Researcher: The surface this nanobody covers, on a GNAT family acetyltransferase from Cutibacterium avidum, combines strand, loop and helix.

The target is: MEGLLDRVDQVRCARIDDELIGFSRAISDGVQVALIQDLLVHPKWQRHGIGRHLLTSMMEHYSGLRQIVLLSDDIPEIVAFYESCGLHDIAREEGKAFVGYLYE

The starting binder is: DVQLQESGGGLVQAGGSLRLSCAASGSNLSTLLTGWWRQAPGKEREFVARILTPGDIRLADSVKGRFTISIDSAENTLALQMNRLKPEDTAVYYCFALEDRYYWGQGTQVTVSS

The two are predicted to dock like this:
Amino acid sequence: MEGLLDRVDQVRCARIDDELIGFSRAISDGVQVALIQDLLVHPKWQRHGIGRHLLTSMMEHYSGLRQIVLLSDDIPEIVAFYESCGLHDIAREEGKAFVGYLYE
Amino acid sequence: DVQLQESGGGLVQAGGSLRLSCAASGSNLSTLLTGWWRQAPGKEREFVARILTPGDIRLADSVKGRFTISIDSAENTLALQMNRLKPEDTAVYYCFALEDRYYWGQGTQVTVSS
């Protein structure tokens, strides 16, 4: 975690009292692209709009860039959430995304 | 740091209306997740309503059709219009704003008599 925080471009937190209940981080070249690595909300606080707040705050920060990118599970509720925030499934844009898993 | 101050609570007859207001300083409410929770004596805090944008509003089922939430960006105030009030709406109403953490007002008492 320490090394990650030293290299992230932006972090967003949501707290109630002193308890962390939401977290997001992004890396970026500051010029064209940002990659959102995490968007996490404590299970007991889901469906309160916290994830949307964190994501829209991040998207507003990067509004001058060419693109903002993230990877998500292919679960209908999660896909609908991101689309409702103005993001697009790249398959619908006649594009593909490729990932290599380097932890084996 | 966000500071919130509620007003507009009081005693009202069942079927009546009240308008709660929440004045904010330290941040622009229109950029935050804002809303209202309430707490009746001996009960846990209960979600009432929240607004992220004028097109992104959520209300608890128990108040749908009776309560309206809005932000006045010029005055930096959050409002809760409460119509057709019922005795079960009796509670202390707290406004909140989420920036990097939840900020809460001190609460305003709403009492609905039958």

Numbering is sequential along each chain. How do they meet?

Modeller: All structures, and all verdicts on binding, are computed rather than measured. The binder's CDR3 pairs with the target strand at R15 and reaches helical I50 and H53. CDR2 faces target R52, while framework W37 covers target W45 and H48. Each mutant of the binder is compared with the template, the best design so far.

Researcher: What about D100M? D100 shares a backbone hydrogen bond with target R15.

Modeller: It scores far below the template, with no reliable placement on the target. Methionine keeps the backbone groups, so that contact doesn't explain the loss.

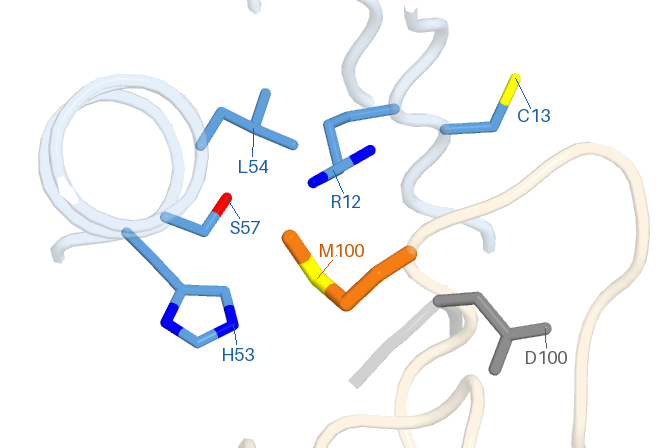
D100M near target C13 and H53, with the old side chain gray, the new one orange and target residues blue. Dashes in these pictures mark polar contacts in a single prediction; the text follows the consensus of the predictions, so the two can differ.

Researcher: Take T31K, L52Q, L98S and D100E together. T31 grazes target H53, L52 rests against R52 and H53, L98 contacts A14, I50 and H53, and D100 bonds to R15.

Modeller: The calculation strongly disfavors them, and the binding mode becomes uncertain. Serine may leave L98's nonpolar site underfilled, but no mutation is isolated.

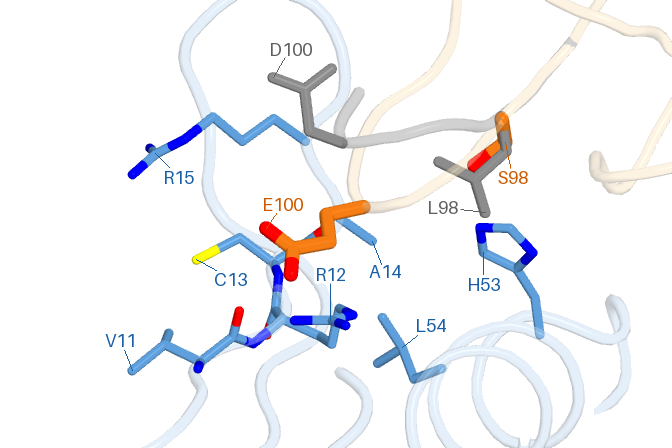
D100E and L98S overlaid on the template pose, near target A14, R15 and H53.

Researcher: And L52N alone, replacing the leucine against target R52 and H53?

Modeller: It ranks higher and becomes the template. N52 stays against target R52 and hydrogen-bonds to the backbone of G49. Binder L33 gains contact with target I50, and binder R50 settles against H48 and G49, no longer close to the like-charged R52. A small amide probably suits this exposed backbone better than leucine, which cannot bond to it.

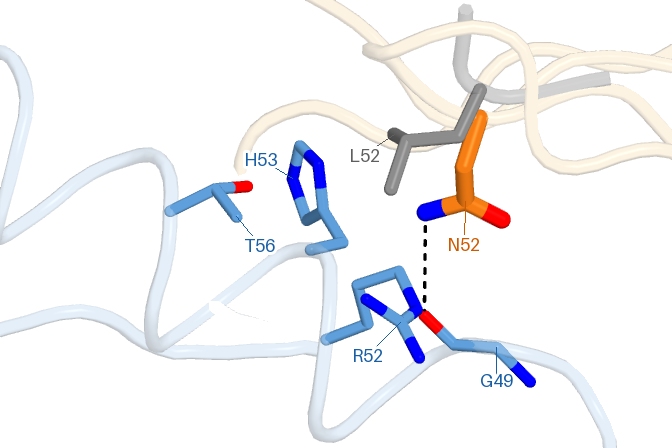
L52N near target G49, R52 and H53.

Researcher: Y102 lies on target I16 and I21, with a backbone bond to R15. How does Y102L fare?

Modeller: Much lower in the ranking, without a dependable pose. Leucine is hydrophobic too, but may not cover those isoleucines as a broad ring does.

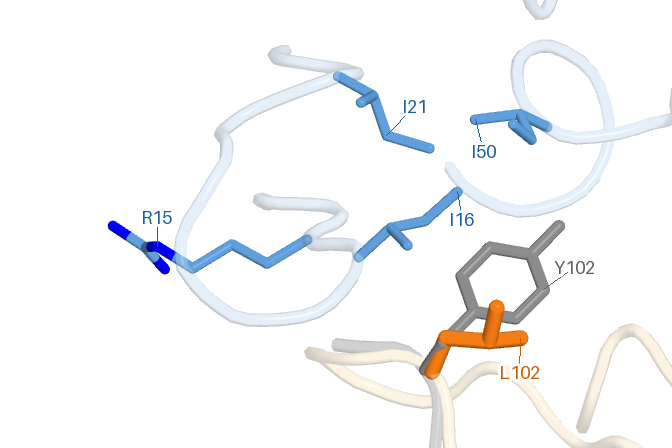
Y102L near target R15, I16 and I21.

Researcher: What of G55S, where the glycine has no lasting target contact?

Modeller: It scores level with the template and isn't kept. Serine also finds no steady partner, which may explain the tolerance, although binder R58 now leans on target R47.

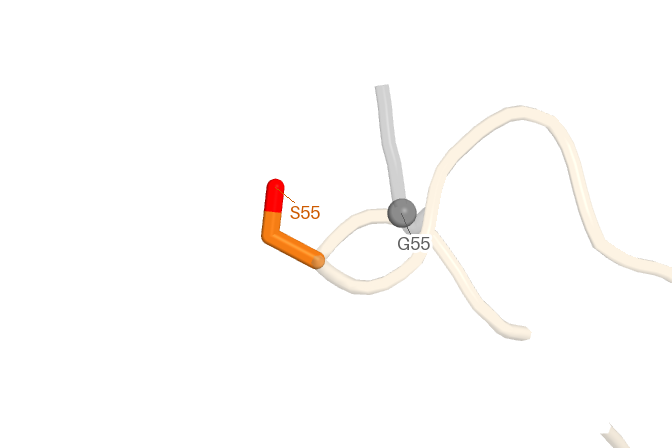
G55S, with no target residue close enough to draw.

Researcher: D56 rests against target R52 and forms a salt bridge with it. What does D56N do?

Modeller: It is heavily disfavored, and no clear complex emerges. Asparagine may give up the charge attraction while adding no contact surface to compensate.

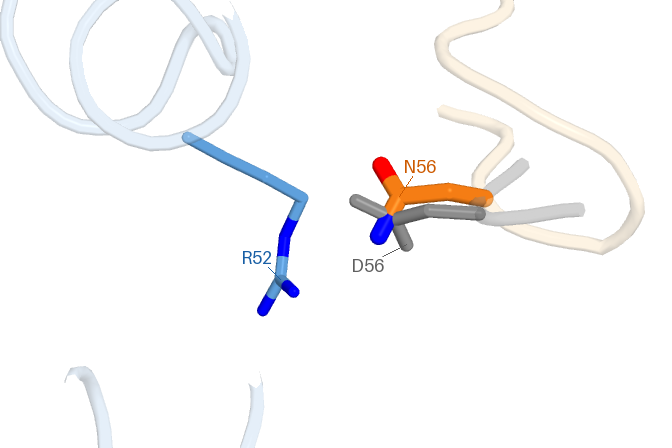
D56N beside target R52.

Researcher: Suppose D56N comes with L32G, L98V and E99K. On the target, L32 brushes H53, L98 contacts A14, I50 and H53, and E99 has a backbone-mediated bond with H53.

Modeller: That mutant ranks far lower, its position unresolved. D56N alone already costs heavily, so we learn little about the others.

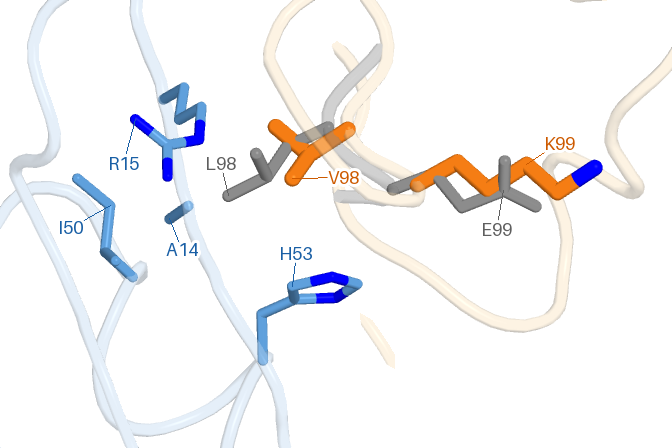
L98V and E99K overlaid on the template pose, near target A14, I50 and H53.

Researcher: How about T31E, D56T, R58K and L98T? T31 skims target H53 and E60, R58 skims R47, D56 pairs with R52, and L98 sits by A14, I50 and H53.

Modeller: The set scores well below the template and has no trustworthy pose. The threonines remove both a charge and nonpolar bulk, and either could matter.

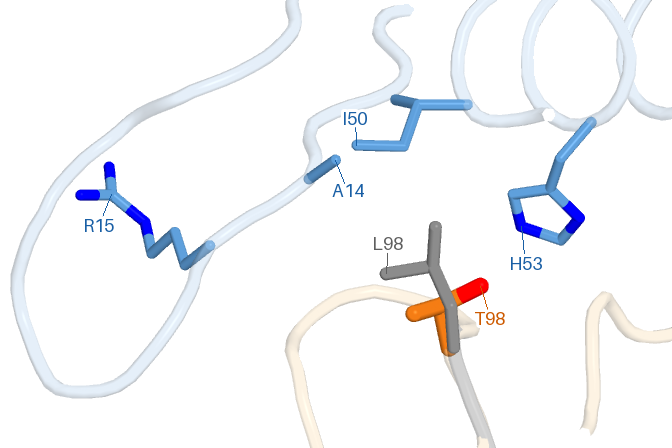
L98T overlaid on the template pose, near target A14, I50 and H53.

Researcher: And D100E by itself, at the backbone link to target R15?

Modeller: The calculation has no real preference, so D100 stays. Glutamate preserves the link. Since methionine is disfavored here, an acidic or polar side chain may matter. D100E also looks an unlikely culprit in the earlier combination.

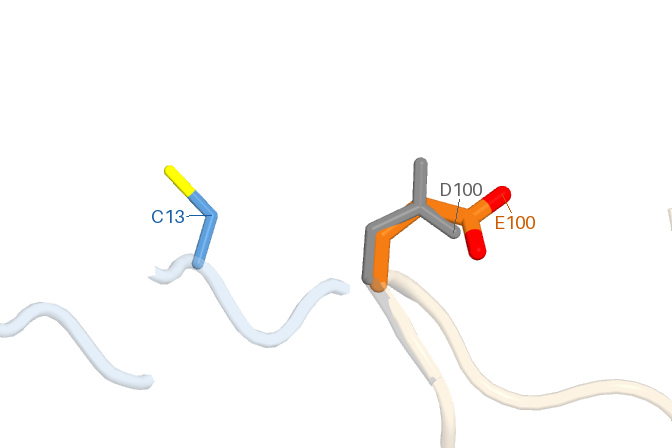
D100E beside target C13.

Researcher: Consider R50Y, L98R, E99M and R101S. R50 bonds to target H48's backbone and touches G49, L98 and E99 engage H53, and R101 lies along R15, bonding to D17's backbone.

Modeller: They rank much lower, with no convincing arrangement. Arginine at 98 would put a charge by target A14 and I50, one plausible cause among several.

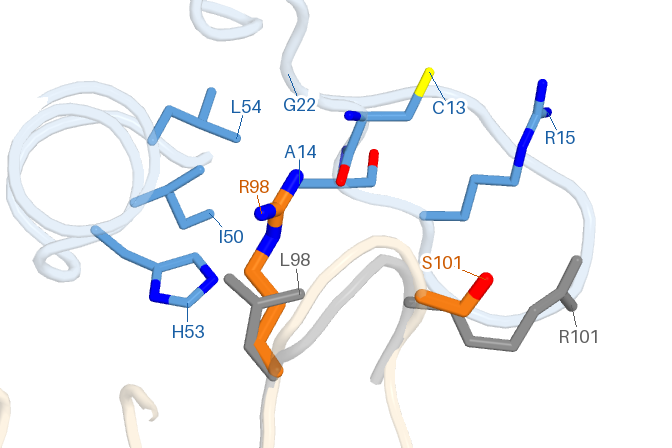
L98R and R101S overlaid on the template pose, near target A14, R15 and I50.

Researcher: E99 has that backbone-mediated bond with target H53. What happens with E99I?

Modeller: Its rank is about unchanged, and it isn't adopted. The bond survives, suggesting it doesn't need glutamate's side chain. Binder W104 gains contact with target I16, while binder R50 loses contact with G49.

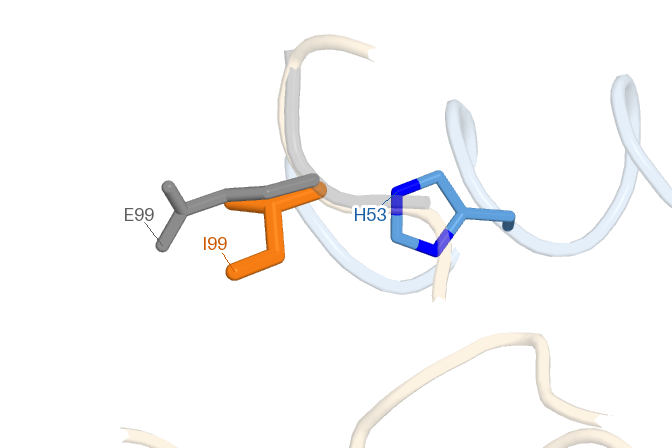
E99I beside target H53.

Researcher: Take L32S, L33Q, L98I and Y102F. L32 grazes target H53, L33 covers G49, I50 and H53, L98 adjoins A14, I50 and H53, and Y102 covers I16 and I21.

Modeller: This mutant is sharply disfavored and cannot be placed with confidence. Glutamine makes a nonpolar contact polar, and even the conservative swaps alter shape or remove a hydroxyl. Their effects can't be separated.

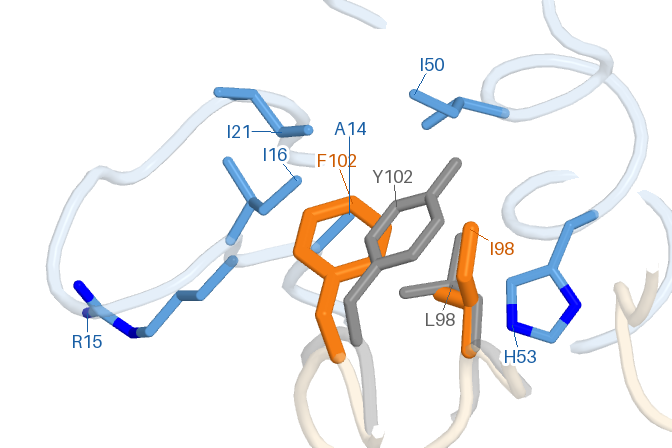
Y102F and L98I overlaid on the template pose, near target I16, I21 and I50.

Researcher: What about N28S, in CDR1, where asparagine has no steady target partner?

Modeller: It scores on a par with the template, which stands. Serine makes no regular contact either, consistent with a position outside the interface.

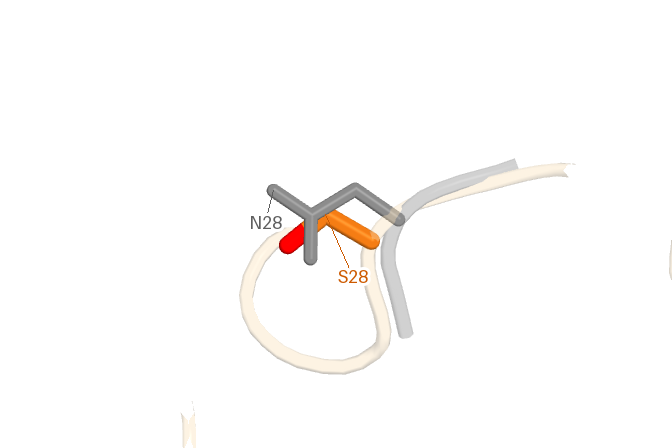
N28S, with no target residue within drawing range.

Researcher: And L32T, R50T, R58Q and R101D? L32 and R58 lightly touch target H53 and R47 respectively, R50 engages H48 and G49, and R101 meets R15 and D17.

Modeller: Together they score far below the template, leaving the pose in doubt. Threonine may be too short to replace binder R50, and aspartate at 101 could be repelled by target D17 and D18.

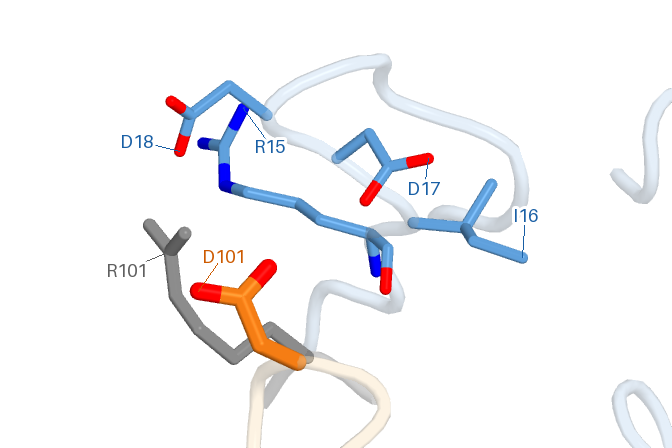
R101D near target R15, D17 and D18.

Researcher: How do L32H, L33G, R50S and E99Q compare? L32 and E99 meet target H53, L33 lies over G49, I50 and H53, and R50 holds H48 and G49.

Modeller: They rank a long way lower, with no settled binding mode. Shrinking binder L33 and R50 together plausibly strips the cover from target G49, though neither is tested alone.

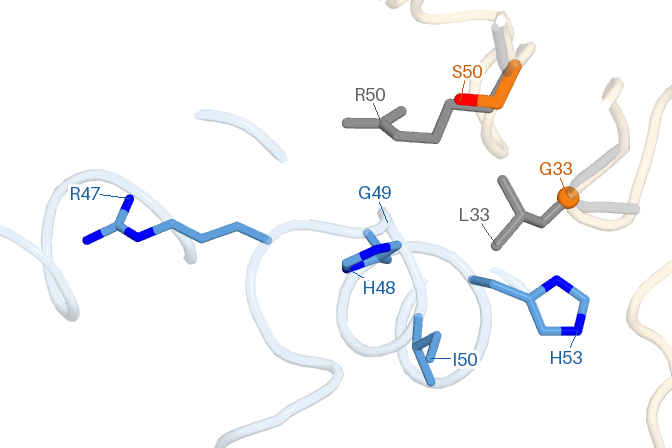
L33G and R50S overlaid on the template pose, near target H48, G49 and I50.

Researcher: Consider L32F, L98Q, E99Y and R101L. The original residues at 32, 98 and 99 border target H53, with L98 also reaching A14 and I50, while R101 meets R15 and D17.

Modeller: The calculation strongly disfavors this mutant and offers no firm placement. A polar amide may suit the site at 98 poorly, but the other mutations could contribute.

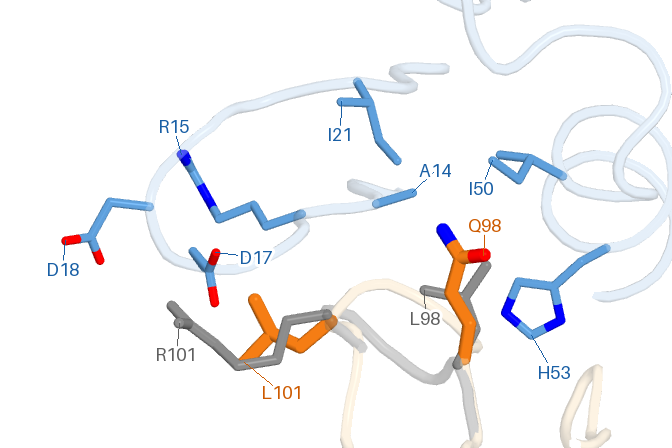
L98Q and R101L overlaid on the template pose, near target A14, R15 and I50.

Researcher: What of T31S, N52L, T53S and Y102F? T31 brushes target H53 and E60, N52 bonds to G49, T53 brushes T56, and Y102 rests on I16 and I21.

Modeller: They score much lower, and the pose is unreliable. N52L undoes the earlier gain, which probably accounts for some of the drop. The role of Y102's hydroxyl remains open.

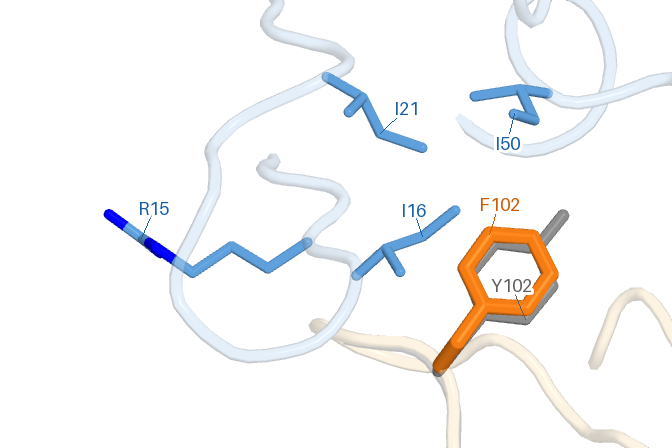
Y102F near target I16, I21 and I50.

Researcher: Take T53S, G55S, D56Y and R58Q. T53 and R58 graze target T56 and R47 respectively, G55 has no steady partner, and D56 forms the salt bridge with R52.

Modeller: The calculation favors this mutant, and all four mutations enter the template. Y56 lies against target R52, S53 still grazes T56, and S55 and Q58 have no lasting contacts. Binder R50 gains a hydrogen bond to target R47's backbone. An aromatic ring against arginine could replace the salt bridge in a way asparagine cannot, but the credit belongs to the set.

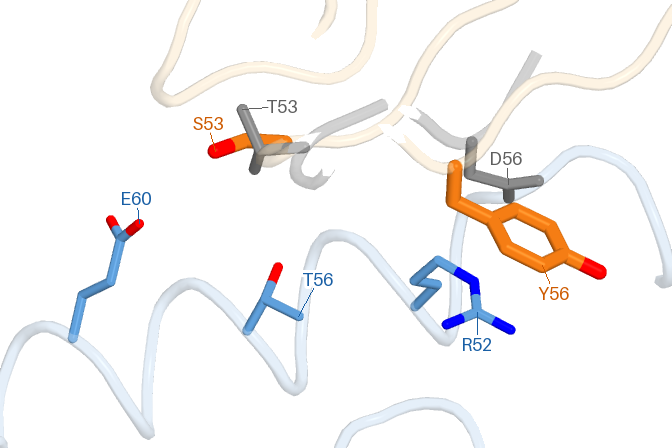
D56Y and T53S near target R52, T56 and E60.

Researcher: And T31D, N52L, Y56D and R101Y? T31 skims target H53, N52 bonds to G49, Y56 rests on R52, and R101 on R15.

Modeller: The mutant ranks far below the template, with no credible pose. It restores the starting residues at 52 and 56, giving up the asparagine's bond and the ring, though the other two mutations may also hurt.

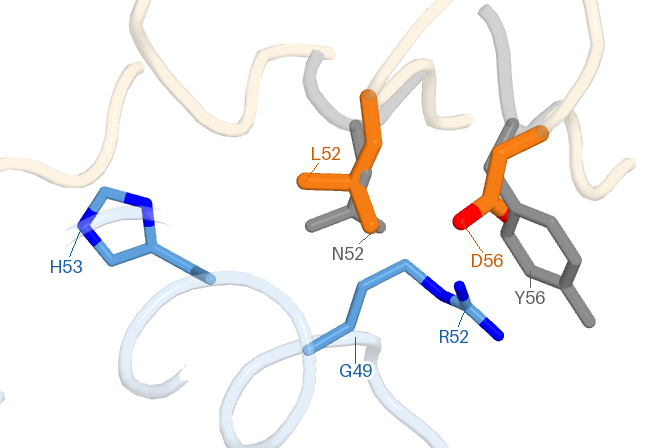
N52L and Y56D overlaid on the template pose, near target G49, R52 and H53.

Researcher: Which design comes out best overall?

Modeller: The one carrying L52N, T53S, G55S, D56Y and R58Q. It scores far above the start, with moderate confidence in its predicted interface.

Its sequence is: DVQLQESGGGLVQAGGSLRLSCAASGSNLSTLLTGWWRQAPGKEREFVARINSPSYIQLADSVKGRFTISIDSAENTLALQMNRLKPEDTAVYYCFALEDRYYWGQGTQVTVSS

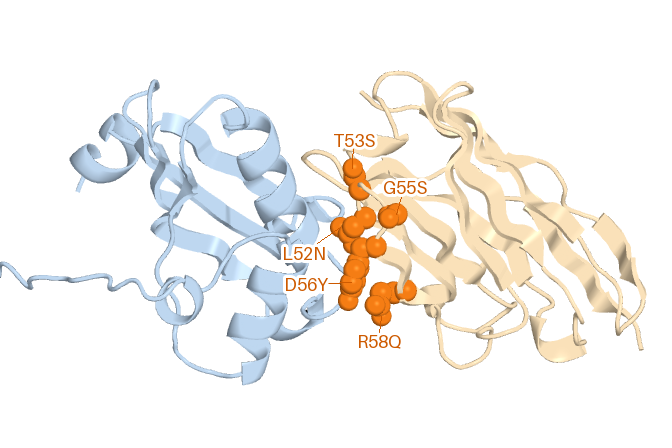
The final complex, with the target pale blue, the binder pale orange and side chains that differ from the start as orange spheres.

Researcher: So what does this target want from a binder?

Modeller: The predictions favor a nonpolar center with hydrogen bonds to the target backbone around it. Binder L33 and L98 cover target I50 and H53, although both are only changed in combinations, and W37, never varied, covers W45 and H48. Tyrosine at 102 suits target I16 and I21, and joins D100 in backbone pairing with R15, against which R101 rests.

In CDR2, they favor a small amide at 52 for target G49, and retain the long arginine at 50 for the backbone of R47 and H48. Target R52 appears to accept an acid or, alongside neighboring mutations, an aromatic ring at 56.

Serine at 28 or 55, isoleucine at 99 and glutamate at 100 are tolerated. The predictions argue against asparagine at 56, methionine at 100, leucine at 102 and a return to leucine at 52, and, less specifically, against combinations that disturb L33, R50 or L98.